# A minibinder on the edge strand of a hydroxyacylglutathione hydrolase

A phenylalanine near the N-terminus was the most distinctive residue of this site on hydroxyacylglutathione hydrolase from Sporosarcina. It sat on a β-strand, offering both backbone hydrogen bonds and an aromatic ring. The starting design, a 63-residue minibinder, met it with a strand and a helix, then ran a long loop across the neighbouring surface.

Target sequence: MENNLFCGDALFSAGCGRVFTVDYKAQYETLQKFKRLDDAITVYPGHEYTETNLRFAYDMHPENEKISKSLEEVQELRAKGQPTLPTTIGREKEINLFLQVETLEDFIELRNARDAL

Starting binder: RLIVGTEEYPNPPPELLEELKRTFMNPYRPPPEQAEARPGDISEELLSPSLRRRLMDYLRRNQ

A model of the two together, with the target as the first chain:
Amino acid sequence: MENNLFCGDALFSAGCGRVFTVDYKAQYETLQKFKRLDDAITVYPGHEYTETNLRFAYDMHPENEKISKSLEEVQELRAKGQPTLPTTIGREKEINLFLQVETLEDFIELRNARDAL
Amino acid sequence: RLIVGTEEYPNPPPELLEELKRTFMNPYRPPPEQAEARPGDISEELLSPSLRRRLMDYLRRNQ
């Protein structure tokens, strides 16, 4: 049975949306719910920000080979004008720092760091 | 299954699902540069009026 997540601007590949009018706790809890979904679920975000998000993730963790390899792959796709979506929950668990944080405080710090760019 | 935001919906019509997949495989439109997070919604601005109507009918029928 095929399972597909359409998550709008709550979750992007390698990132998440900004928090202007929804408190950080609500977004953090939504992302934690996505994290509990089956790894095989296909994810369709509402915008394609994958390369920019992976550049941020790489800057934060240049030692993470899954992030650096994914950035190279995405850079090649975007150079050819090709899409980087859909993704999967399993892939996002490997490259998406916003899914990897385990506390609200760490989520807020990470979101603020991304917003400062 | 179709998951929209945090809600799961059963047995989406195949044509509806395929149109949604095509729409969000390449969701590039010139948006504001940092989209706002809105928990639990789909980016409705990407949907044609016909697709939006069919999606909303399906969601209402399966609530």

All structures and binding outcomes here were estimated by computation, and none was measured. Each round made one or more swaps in the parent, the best design up to that point, and was judged against it.

## The helix over the target's F6

Round 1 made the swap L17R in the binder's helix, where leucine rested against the target's N4 and F6. The predicted verdict on L17R was reduced binding. The variant could not be placed reliably, so its contacts were unknown. Losing a compact hydrophobic group beside F6 may have been more than this parent could absorb.

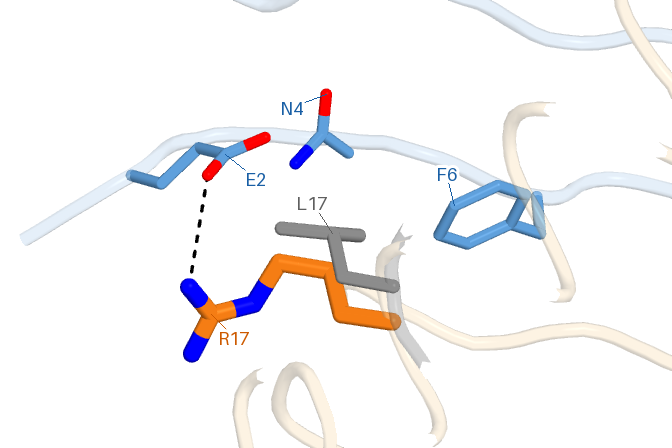
L17R near the target's E2, N4 and F6, with the old side chain gray, the new one orange and target residues blue. The close-ups each come from a single predicted structure, whose polar contacts are dashed; the discussion ignores those that don't recur across predictions.

Round 2 tried F24L, further along the helix, where the binder's ring lay against the target's F6, Y44 and G46. In our computational screen, F24L was predicted to weaken binding. Again no dependable arrangement emerged. Leucine kept the hydrophobic character, but probably lacked the breadth to span this aromatic patch.

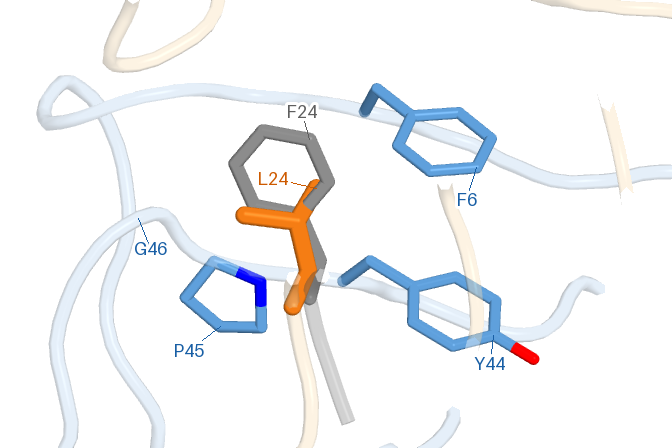
F24L beside the target's F6, Y44, P45 and G46.

## The paired strand and its surroundings

Round 3 introduced R1T at the start of the binder's strand. The arginine made backbone hydrogen bonds with the target's E2 and N4 and leaned on N3. With R1T, predicted affinity held. Threonine preserved the backbone pairing and hydrogen-bonded to N3, suggesting that the positive charge was dispensable.

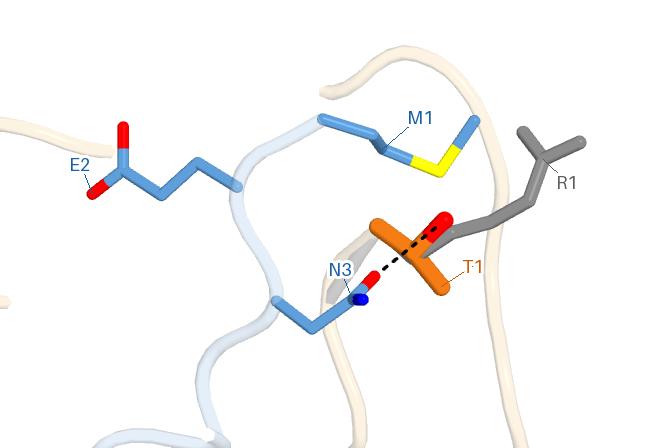
R1T alongside the target's M1, E2 and N3.

Round 4 combined I3F in the strand with S43N in the long loop. The binder's I3 paired with the backbone of the target's N4 and F6 and touched L5 and L37, while S43 hydrogen-bonded to the target's D9. In this variant, the binder's modelled hold on the target was far stronger, and it became the parent.

F3 retained those contacts and extended its packing to the target's N4 and I41. N43 kept the bond to D9 and also lay against G8. Elsewhere, the binder's R1 gained a backbone hydrogen bond to the target's N3, and its L46 left G46. Fuller coverage of a hydrophobic patch was a plausible explanation, but neither swap was tested alone.

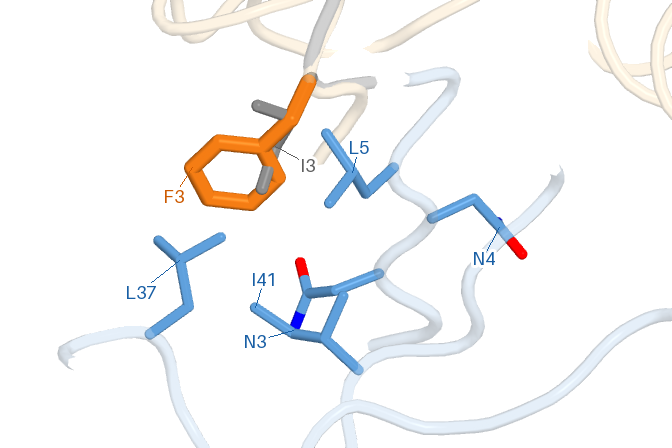
I3F among the target's N3, N4, L5, L37 and I41.

Round 5 made the swap L20I in the helix, where leucine pressed on the target's F6. The computed verdict on L20I was reduced binding. Isoleucine still touched F6, so the contacts did not explain the loss. Branching closer to the backbone may have suited the helix or the ring less well.

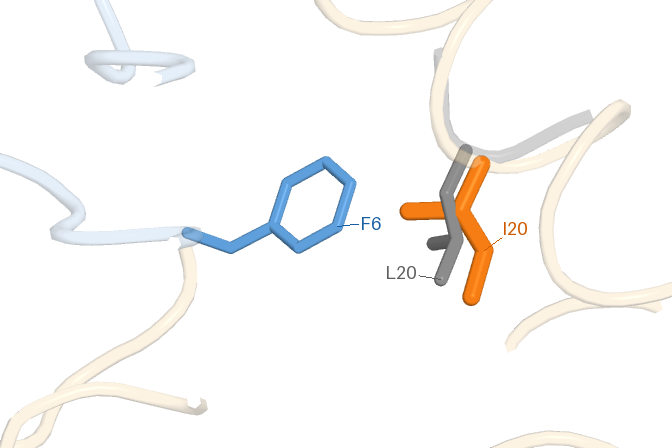
L20I next to the target's F6.

Round 6 paired R1L with P30Q. The binder's R1 was hydrogen-bonded through its backbone to the target's E2, N3 and N4. Its P30, in the loop, sat against the target's H47 and Y49, with a backbone hydrogen bond to the latter. Together, the swaps were predicted to weaken binding greatly.

L1 now lay against the target's C7 and F34, and Q30 found no lasting partner. The strand had slipped out of register: the binder's L2 and V4 paired with the target's F6 and N4, while F3 lost N4. Leucine may have drawn the strand toward a different hydrophobic patch, though the lost proline could also have contributed.

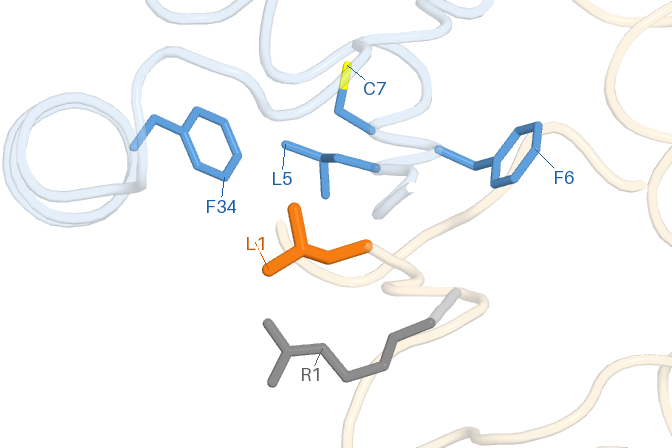
R1L with the target's L5, F6, C7 and F34, the old binder superimposed on the new pose.

## Around the rim of the interface

Round 7 made the loop swaps Y28L and E33Q. The binder's Y28 only grazed the target's G46, H47 and E48, and E33 had a backbone hydrogen bond to the target's R18. After these swaps, predicted affinity was about the same. L28 brushed H47 and Q33 made no persistent contact, so neither original side chain seemed essential.

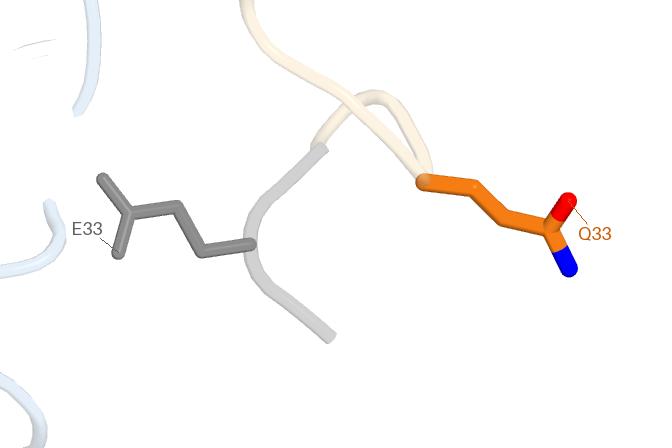
E33Q, with the old binder superimposed on the new pose and no target residue near enough to draw.

Round 8 returned to L17R, now in the parent carrying I3F and S43N, where the leucine still touched the target's N4 and F6. In the L17R variant, the modelled hold was essentially unchanged. Arginine lay along the target's E2 and hydrogen-bonded to its backbone and to N4, while the binder's L2 gained contact with N4. These interactions may have offset the lost contact with F6. The contrast with round 1 suggested that tolerance of a swap depended on the rest of the interface.

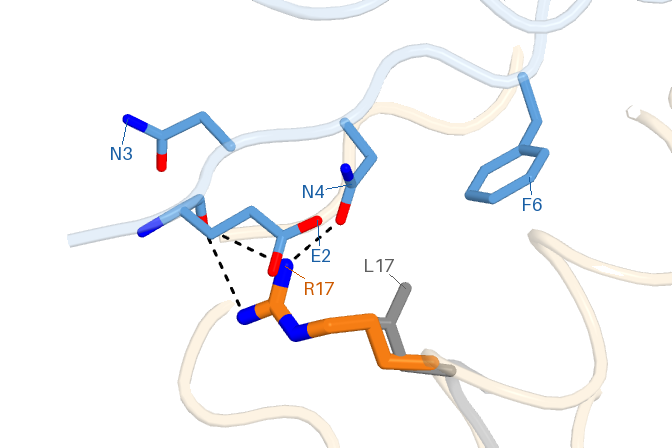
L17R in the later parent, with the target's E2, N3, N4 and F6.

Round 9 tried T6M just beyond the binder's strand, where threonine rested on K33 in a target helix. The predicted verdict on T6M was reduced binding. Methionine kept K33 and reached the target's F34 as well, so the added contact brought no benefit. Ordering a long, flexible side chain may have cost more than it returned.

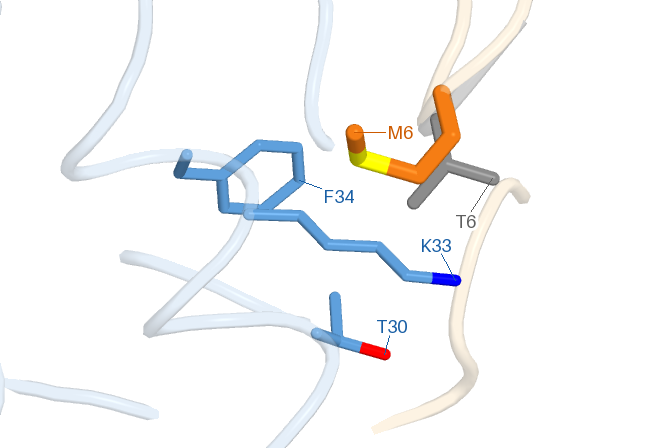
T6M facing the target's T30, K33 and F34.

## The long loop

Round 10 made the single swap Y28D, replacing the tyrosine that skimmed the target's G46, H47 and E48. The screen predicted that Y28D would strengthen binding, and the swap was carried forward. Aspartate made no stable contact itself. However, the binder's P27 gained a backbone hydrogen bond to the target's R78, and its R29 bonded to the backbone of G46. The effect was probably indirect: a short polar residue may have let the loop settle in a way that neither tyrosine nor the leucine of round 7 allowed.

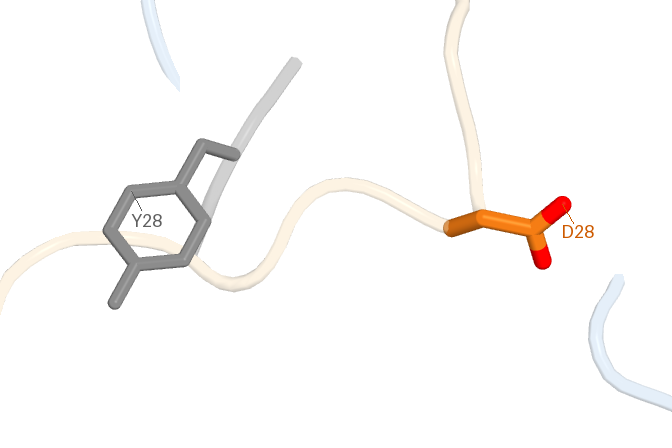
Y28D, with the old binder overlaid on the new pose and no target residue within drawing range.

Round 11 introduced A37V. This binder alanine nestled against the target's G17 and Q27 and shared backbone hydrogen bonding with R18. As a result of A37V, predicted affinity decreased. Valine gave up those partners and touched the target's D9 instead, while the binder's P31, Q34 and A35 lost packing against Y49, F20 and F12, respectively. The space apparently could not take a branched side chain without displacing the loop.

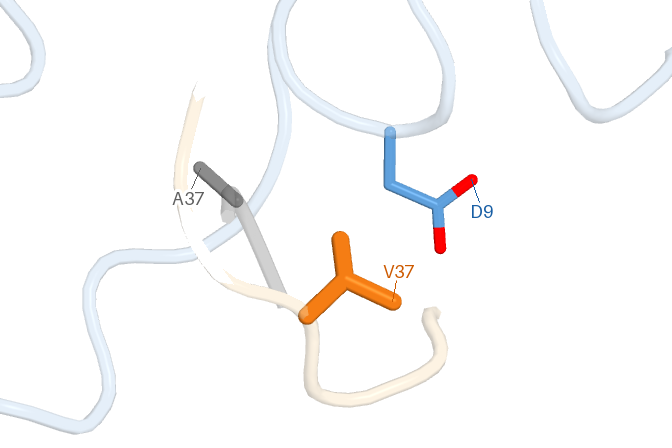
A37V near the target's D9, with the old binder overlaid on the new pose.

Round 12 combined E36Y in the loop with R1L in the strand. The binder's E36 lay against the target's F20, and R1 had its backbone bonds to E2, N3 and N4. In this variant, the computed hold was weaker. Y36 touched both R18 and F20 of the target, but L1 again moved to C7 and F34. The binder's L2 paired with the target's F6, and F3 lost its pairing with N4 and F6. The recurring slip cast suspicion on R1L, although that swap was never isolated.

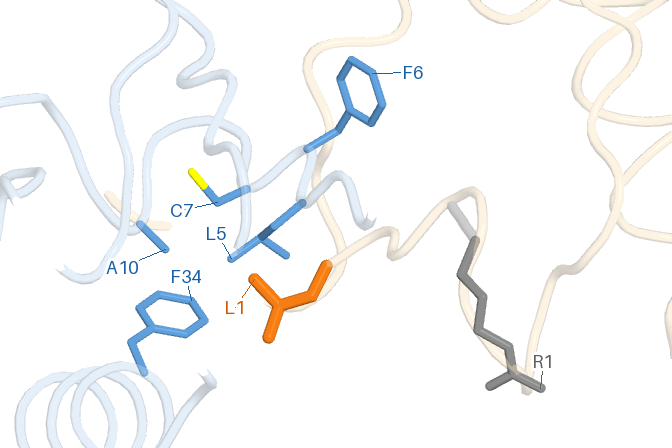
R1L with the target's L5, F6, C7, A10 and F34, the old binder superimposed on the new pose.

Round 13 made the swap P32Q. The binder's proline sat on the target's H47 and Y49, with a backbone hydrogen bond to Y49. The modelled verdict on P32Q was reduced binding.

Glutamine touched the target's F12 and Y49 and hydrogen-bonded to N53 and R114, but lost H47 and the backbone bond. The binder's P31 also left Y49, while its P30 met H47 and its E36 bonded to T21. Proline's rigidity may have been worth more than the new polar contacts.

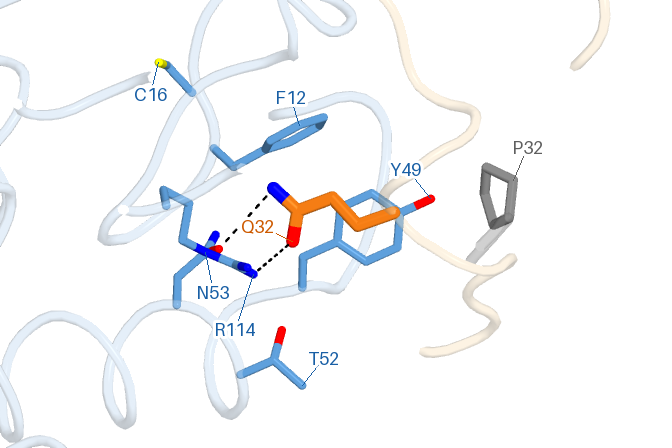
P32Q with the target's F12, C16, Y49, T52, N53 and R114, the old binder overlaid on the new pose.

Round 14 tried D41G, at a binder aspartate that in this parent scarcely reached the target's C7 and G8. D41G was predicted to strengthen binding, and the variant became the parent. Glycine restored a backbone hydrogen bond with G8 seen in the starting design, although the binder's P27 lost its bond to R78. Glycine's backbone freedom probably eased the approach, and removing a negative charge near the target's D9 may have helped.

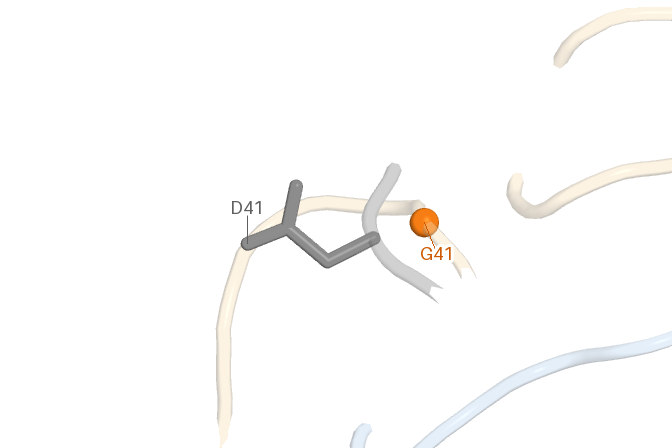
D41G, with no target residue close enough to be drawn.

Round 15 reversed a charge with R38E, where the binder's arginine lightly brushed the target's D9 and A10. With R38E, computed affinity held. Glutamate was just as peripheral, which probably explained why its charge mattered little. The binder's P27 regained R78 and its E36 engaged T21, without an evident net benefit.

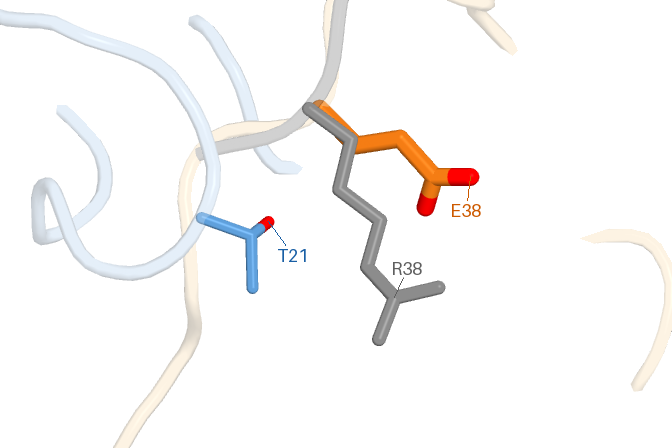
R38E and the target's T21.

Round 16 introduced Q34E, at a binder glutamine that lay against and hydrogen-bonded to the target's R18. In the Q34E variant, the predicted hold was about the same. Glutamate formed a salt bridge with R18, and the binder's E36 bonded to the backbone of T21. The cost of stripping water from the charges may have cancelled their added attraction.

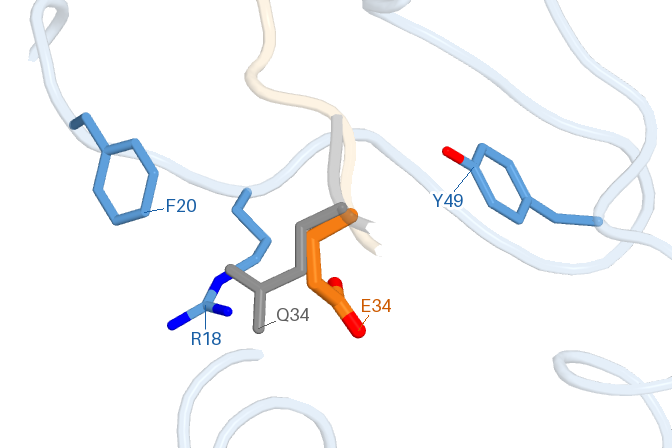
Q34E with the target's R18, F20 and Y49.

## The interface as a whole

The best design came from round 14 and carried I3F, S43N, Y28D and D41G. It was predicted to bind far better than the starting design, with a confidently modelled interface.

Final binder: RLFVGTEEYPNPPPELLEELKRTFMNPDRPPPEQAEARPGGINEELLSPSLRRRLMDYLRRNQ

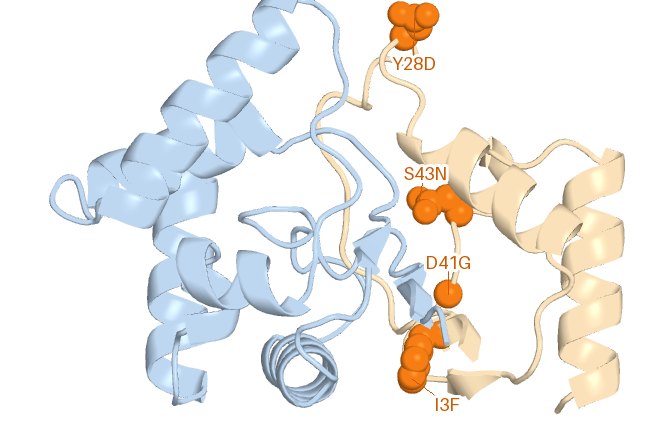
The final complex, with the target pale blue, the binder pale orange and the side chains that differ from the start as orange spheres.

The predictions favored a binder strand paired in register with the target's E2, N4 and F6. Arginine or threonine served at binder position 1, and F3 covered the target's L5, L37 and I41, though its benefit was seen only together with N43 beside D9. Around the target's F6, the helix fared best with leucine at position 20 and an aromatic ring at 24, which also reached Y44. Leucine at 17 suited both parents tested, whereas arginine suited only one.

In the loop, the predictions favored small or shape-setting residues: aspartate at binder position 28, proline at 32 against the target's H47 and Y49, alanine at 37 for a close approach to R18, and glycine at 41 to meet G8. Charge changes at 34 and 38 made little difference. They disfavored extra bulk at 6 and 37, branching near the backbone at 20, and variants with leucine at 1, in which the strand slipped.